Substitutions in a minibinder against a MarR family regulator

The target was a MarR family winged helix-turn-helix transcriptional regulator from Devosiaceae.

Target sequence: MSNSMSALRRLIRANLLFIDHQREINAALMNTFLGVATYCNDPDIKDPLSIKELAKRLDLAPSTVSRHLRYLGHWQRKGVPGMGLVETMRSPHDDRAKHVRLTPEGEALLVRLMRILD

Starting binder: MDLREMTLEELEERASEFAARVAAGDLTEESVEYGFELFSVEREAARDDYPAHEKSWRIFQEFLAPVRRR

Modelled complex:
Amino acid sequence: MSNSMSALRRLIRANLLFIDHQREINAALMNTFLGVATYCNDPDIKDPLSIKELAKRLDLAPSTVSRHLRYLGHWQRKGVPGMGLVETMRSPHDDRAKHVRLTPEGEALLVRLMRILD
Amino acid sequence: MDLREMTLEELEERASEFAARVAAGDLTEESVEYGFELFSVEREAARDDYPAHEKSWRIFQEFLAPVRRR
């Protein structure tokens, strides 16, 4: 058994976990999910990260992140369901601000992912 | 009874009781899988009721805390 390849095997398993959710997933879409989990999913956050700020951290265009959040969310577009992994809620303090956070399905995926990477 | 046949009030009560049991130590693979399903159904039932949706989310965090620690 070679330990030098275990990190690569864990990465392969992590990729397969996302592919099982969406066959046509790509790295940028995966990174948007990871960005939400990392930067937007803290229950103590009082100032939600804007889509523009999230996009800056991910090195993606804001329009790309907005499209990704639709794919990851409830509706990809009218009549076409998304993956159901994230949700957007209005801020109680500012109607313009959106709170992006993981759904129960998104949290389940993150738990499985963290166990693979552990 | 199928969780999808329950009212929102029934789902909220079930979810609160379940989160308390998980916090008290009922933390098995089966209970964790059931928990994710239960909260997924509750969230869908509360989708258009903002106060209920926020309540569901807070109870879900109580369930998640021990799940994340194991």

Nothing was measured in a lab: all structures were computed, and each effect was judged from a model's rating of the predicted interface.

The first mutant, p.Gln61Ile, was a poorer predicted binder than the starting sequence. Gln61, in the binder's third helix, had only grazed target Pro43, and with isoleucine the model could not place the binder reliably. So faint a contact did not explain the decline.

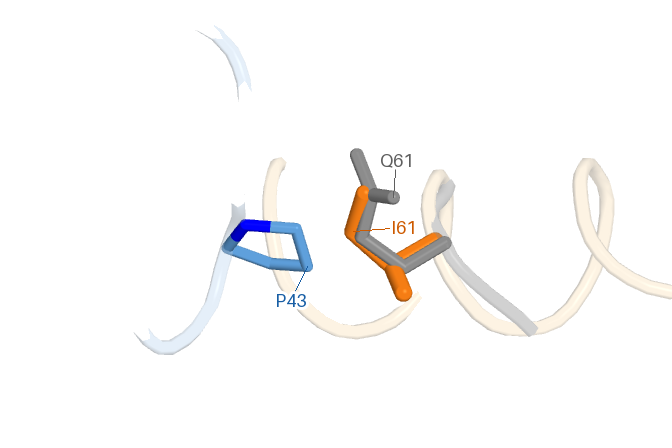
The p.Gln61Ile substitution beside target Pro43, with the old side chain gray, the new one orange and the target blue. Dashes in these pictures mark polar contacts in a single prediction; the discussion ignores those that don't recur across predictions.

For p.Trp57Tyr, in the same helix, the predicted effect was positive, and this mutant became the parent sequence. Like tryptophan, tyrosine lay against target Pro43 and Arg101, while binder Glu33 gained a salt bridge to target Arg112. The smaller ring may have let the helices settle more comfortably.

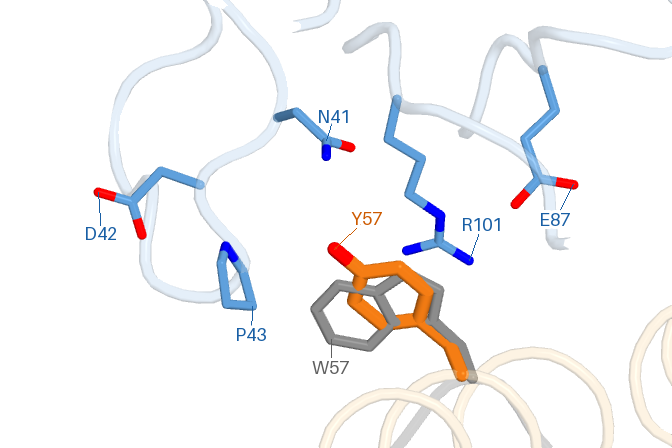
The p.Trp57Tyr substitution with target Asn41, Asp42, Pro43, Glu87 and Arg101.

Next, p.Phe18Val, in the first helix, was predicted to bind more tightly and was carried forward. Neither residue made lasting contact with the target, so the effect was presumably indirect. Binder Glu29 gained a salt bridge to target Arg115, and binder Phe36 lost touch with target Val111.

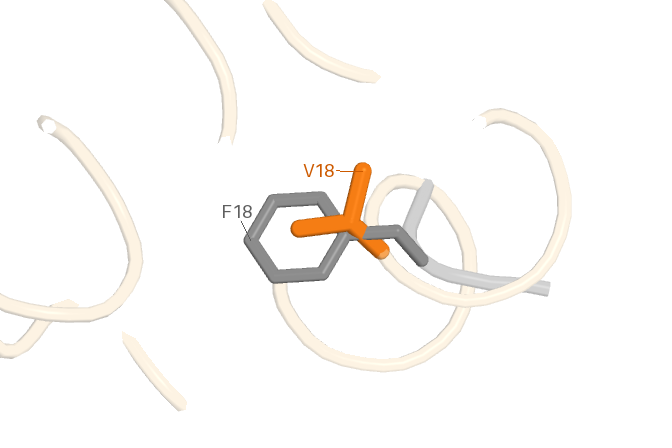
The p.Phe18Val substitution, with no target residue near enough to draw.

Together, p.Glu54Asp and p.Phe60Tyr were far inferior by the score. In the parent sequence, Glu54 had paired with target Arg101, and Phe60 had rested on target Pro104 and Glu107. The mutant had no dependable docking position. A shorter acid or an added hydroxyl could each have been responsible.

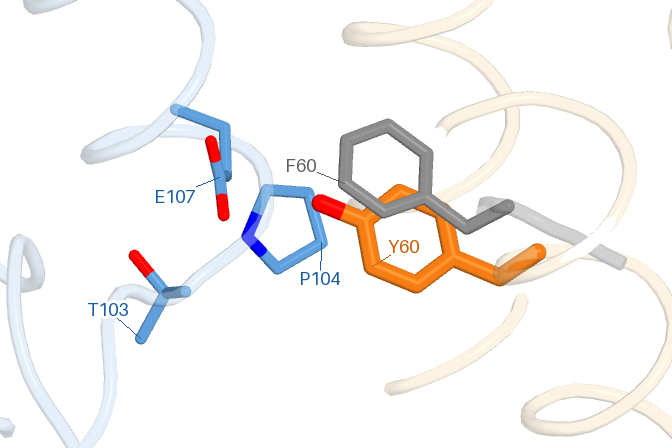
The p.Phe60Tyr substitution with target Thr103, Pro104 and Glu107.

With p.Phe36Asp, the design was far less likely to bind, by the model. This ring in the second helix had covered target Glu107 and Ala108, and without it no convincing complex emerged. Aspartate probably both removed nonpolar surface and brought a negative charge too near the target's glutamate.

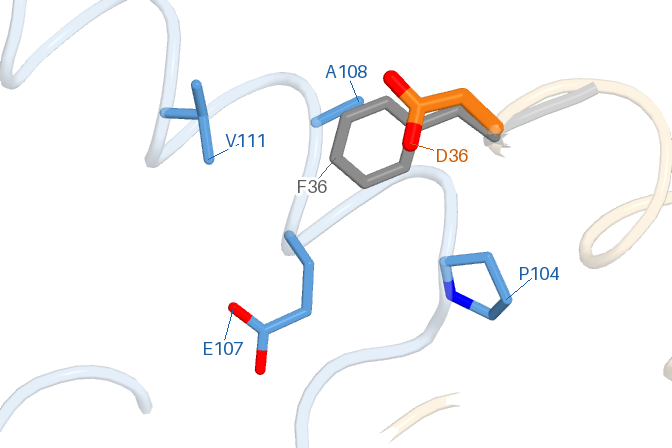
The p.Phe36Asp substitution, overlaid on the parent's pose, with target Pro104, Glu107, Ala108 and Val111.

The p.Arg68Tyr mutant was predicted to bind more weakly. Near the end of the third helix, a salt bridge to target Glu107 gave way to a hydrogen bond, and the ring reached target Val111. Despite that added contact, a rigid aromatic seemed to suit the spot less well.

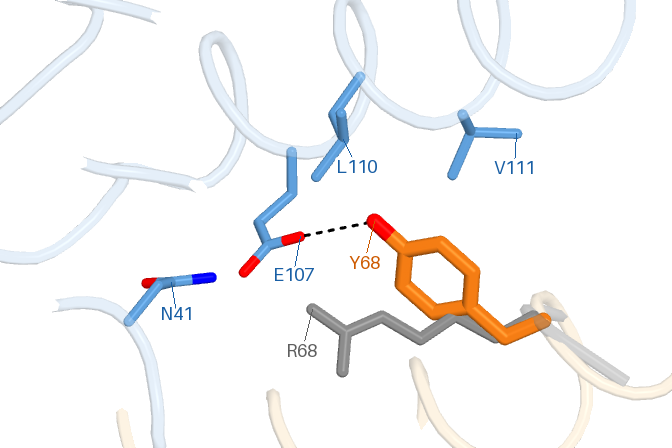
The p.Arg68Tyr substitution with target Asn41, Glu107, Leu110 and Val111.

Combining p.Arg43Met and p.Pro51Glu gave a far better predicted binder, which became the parent sequence. Methionine kept arginine's contact with target Pro104 but gave up its salt bridge to target Glu87. Position 51 stayed off the interface. Binder Glu44 gained a hydrogen bond to target His74 and binder His53 settled against target Glu87, while binder Ser40 lost its bond to target Glu105. Methionine may have offered a better nonpolar fit, or replacing proline may have altered the third helix; neither was tested alone.

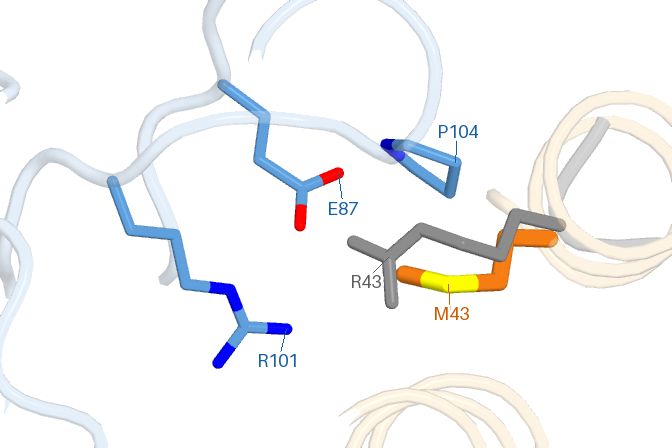
The p.Arg43Met substitution with target Glu87, Arg101 and Pro104.

The predicted effect of p.Phe39Val was strongly negative. Phenylalanine had reached from the second helix onto target Pro104, which the short valine hardly met. Binder Glu44 also lost target His74, and binder Arg58 lost its bonds to the backbone of target Pro43 and to target Asp44, suggesting that the ring had steadied the wider interface.

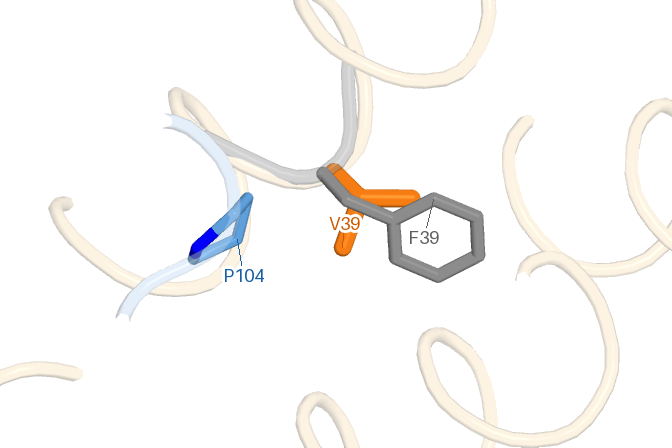
The p.Phe39Val substitution with target Pro104.

A mutant carrying p.Glu33Phe and p.Glu54Arg was inferior by the score. Phe33 spread over target Ala108, Val111, Arg112 and Arg115, but gave up the salt bridge to Arg112. Arg54 no longer engaged target Arg101, perhaps through charge repulsion, and binder Tyr50, His53 and Tyr57 each lost a contact. The new packing apparently did not repay these combined losses.

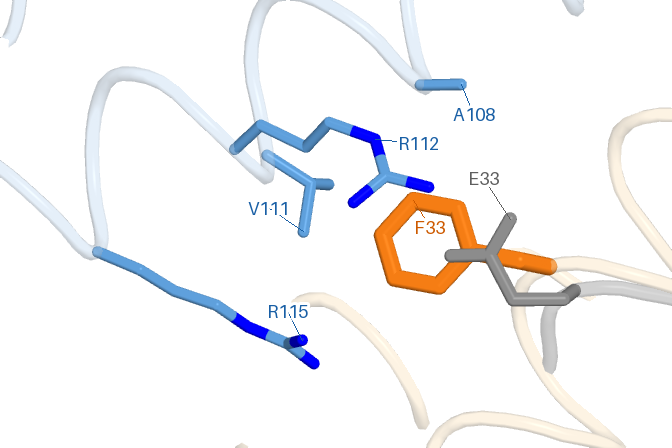
The p.Glu33Phe substitution with target Ala108, Val111, Arg112 and Arg115.

The pair p.Met43Arg and p.Asp49Asn made a much poorer predicted binder, whose placement was uncertain. Met43 had touched target Pro104, whereas Asp49 sat in a binder loop with no regular target partner. Since earlier sequences had docked with Arg43, arginine alone was not an established cause.

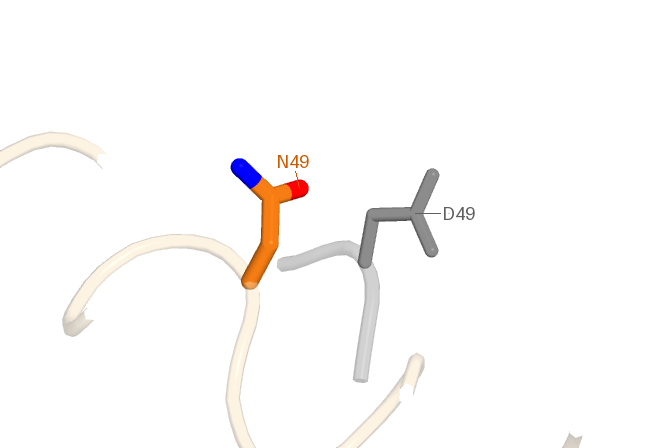
The p.Asp49Asn substitution, overlaid on the parent's pose, with no target residue near enough to draw.

With p.Phe36Met and p.Leu64Arg, predicted binding was much weaker. Met36 still met target Glu107 and Ala108. Arg64, in the third helix, kept leucine's contact with target Glu107 and added a salt bridge to it and hydrogen bonds to target Asn41. Binder Ser40 regained target Glu105, but binder Glu44, Tyr57 and Arg58 each lost a contact. The new polar bonds may have come at the expense of overall fit.

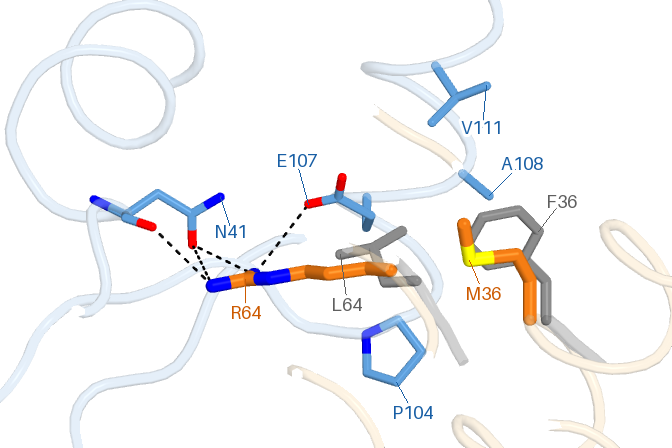
The p.Phe36Met and p.Leu64Arg substitutions with target Asn41, Pro104, Glu107, Ala108 and Val111.

The p.Phe36Tyr mutant was less likely to bind, by the model. Its ring covered target Glu107 and Ala108 as before, so the contacts offered no explanation. Possibly the hydroxyl was hard to accommodate there.

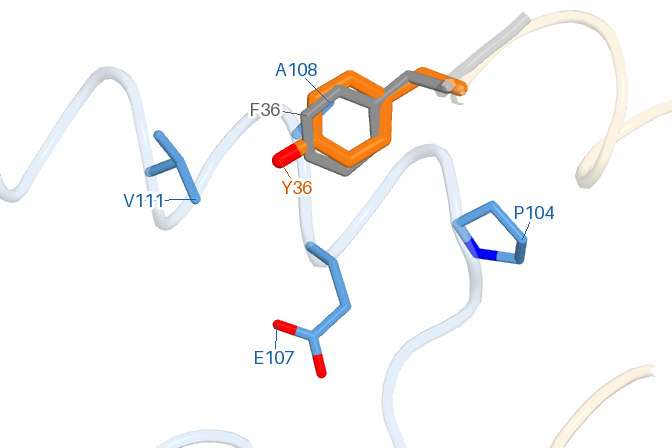
The p.Phe36Tyr substitution with target Pro104, Glu107, Ala108 and Val111.

On its own, p.Leu64Lys had a negative predicted effect. Lysine lay along target Glu107 and formed a salt bridge with it, but binder Arg68 lost its own bridge to that residue, and binder Arg58 lost the backbone of target Pro43. As in the Arg64 mutant, pairing charges here brought no net gain, suggesting that leucine's nonpolar shape mattered more.

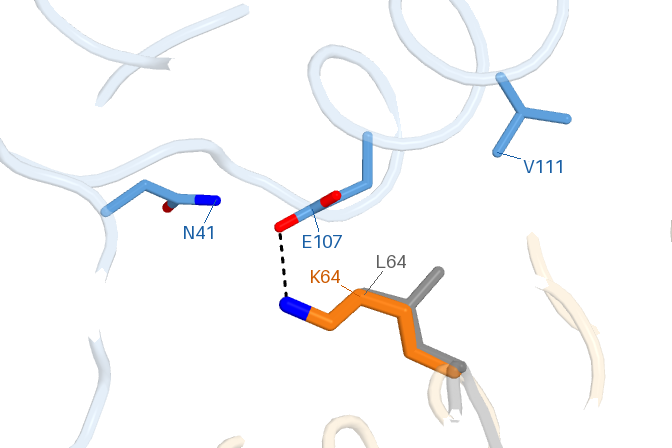
The p.Leu64Lys substitution with target Asn41, Glu107 and Val111.

For p.Arg68Gln, predicted binding was essentially unchanged, and the parent sequence was retained. Glutamine only brushed target Glu107, so arginine's salt bridge appeared dispensable. Tyrosine's earlier penalty at this position was therefore more plausibly due to its bulk than to the missing charge.

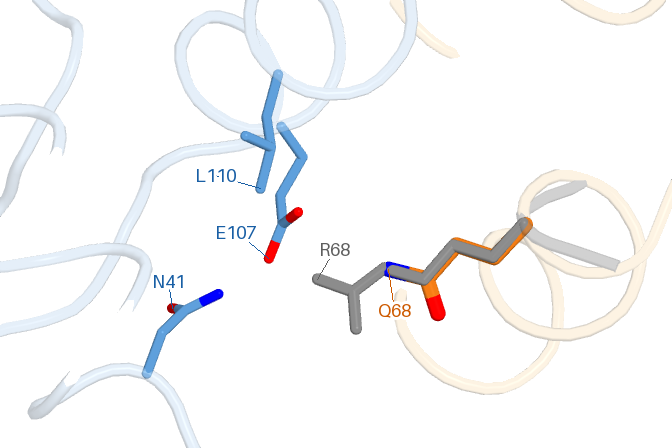
The p.Arg68Gln substitution with target Asn41, Glu107 and Leu110.

The mutant with p.His53Ser and p.Phe60Leu was a poorer predicted binder. His53 had hydrogen-bonded to target Glu87 and leaned on it and Met89; serine scarcely reached target Met89 and Arg101. Leu60 kept target Pro104 but lost Glu107. Elsewhere, binder Ser40 and Tyr57 gained hydrogen bonds, while Glu44, Tyr50 and Arg58 lost contacts. Shrinking two side chains probably left the surface underfilled.

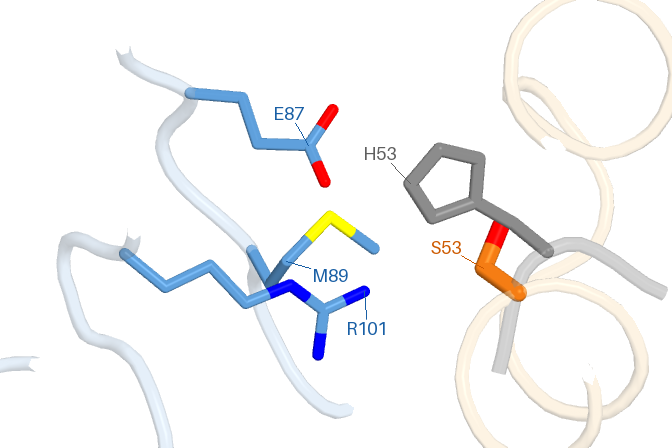
The p.His53Ser substitution with target Glu87, Met89 and Arg101.

By the score, p.Phe39Leu was inferior. Leucine still reached target Pro104, but binder Glu33 lost target Arg112, and binder Arg58 again lost target Pro43 and Asp44. The penalty was smaller than with valine, consistent with a need for a large side chain, ideally a flat ring.

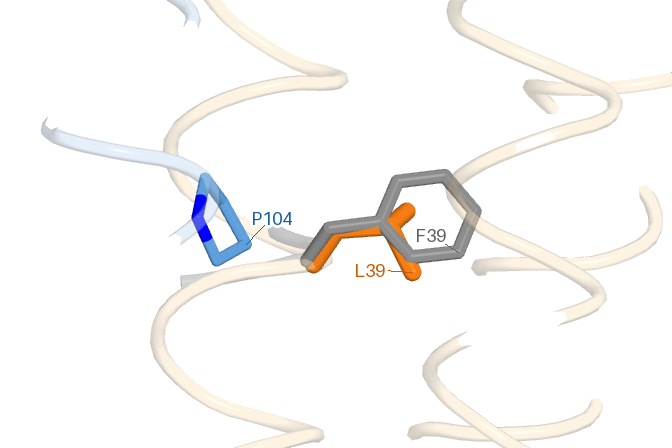
The p.Phe39Leu substitution with target Pro104.

The p.Glu44Arg mutant was about as likely to bind as the parent sequence, by the model, and was not adopted. Arginine kept the hydrogen bond from the second helix to target His74 and added a salt bridge to target Glu105, which binder Ser40 now touched too. The position seemed to accept either charge.

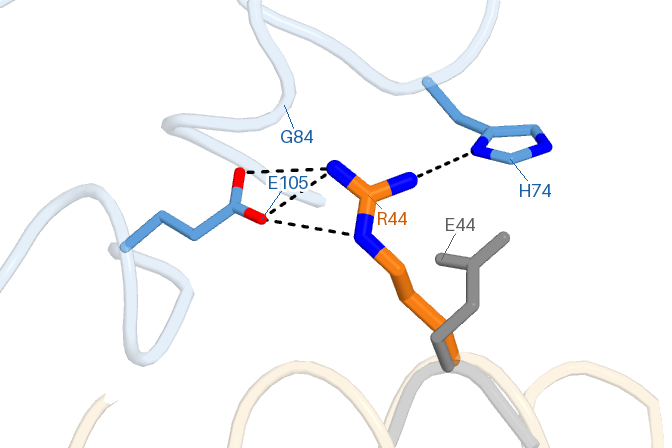
The p.Glu44Arg substitution with target His74, Gly84 and Glu105.

The best design overall carried p.Phe18Val, p.Arg43Met, p.Pro51Glu and p.Trp57Tyr. It was a far better predicted binder than the starting sequence, with a confidently modelled interface.

Final binder: MDLREMTLEELEERASEVAARVAAGDLTEESVEYGFELFSVEMEAARDDYEAHEKSYRIFQEFLAPVRRR

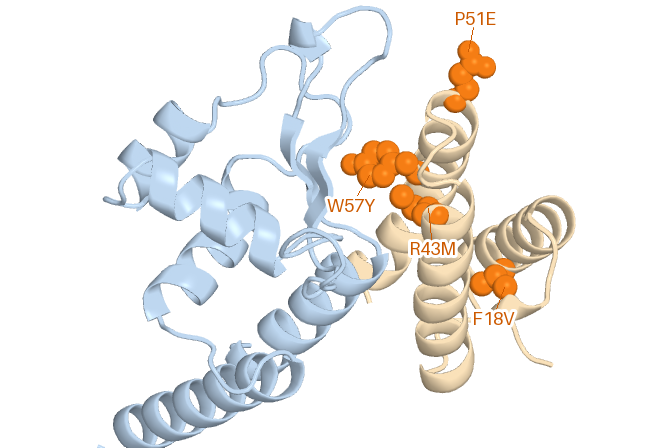
The final complex, with the target pale blue, the binder pale orange and side chains that differ from the start as orange spheres.

Above all, the predictions favored nonpolar cover for the target helix from Pro104 to Ala108: phenylalanine at binder positions 36 and 39, and leucine at 64. The best design added Met43 and Phe60 there, although these were varied only in pairs. Against target Pro43 and Arg101, tyrosine was preferred to tryptophan at binder position 57, with Gln61 kept nearby.

Around that core, the favored design set binder Glu29, Glu33 and Glu54 against target Arg115, Arg112 and Arg101, and binder Arg58 against target Asp44. Binder His53 met target Glu87 and Met89, with binder Tyr50 also on Met89. The evidence for these was less direct. Away from the interface, Val18 helped, and Glu51 belonged to the largest gain. Binder position 44 tolerated arginine, and 68 tolerated glutamine.

The predictions argued against smaller side chains at binder position 39, aspartate or tyrosine at 36, isoleucine at 61, tyrosine at 68 and a positive charge at 64. Adding a salt bridge by direct substitution never sufficed to improve predicted binding.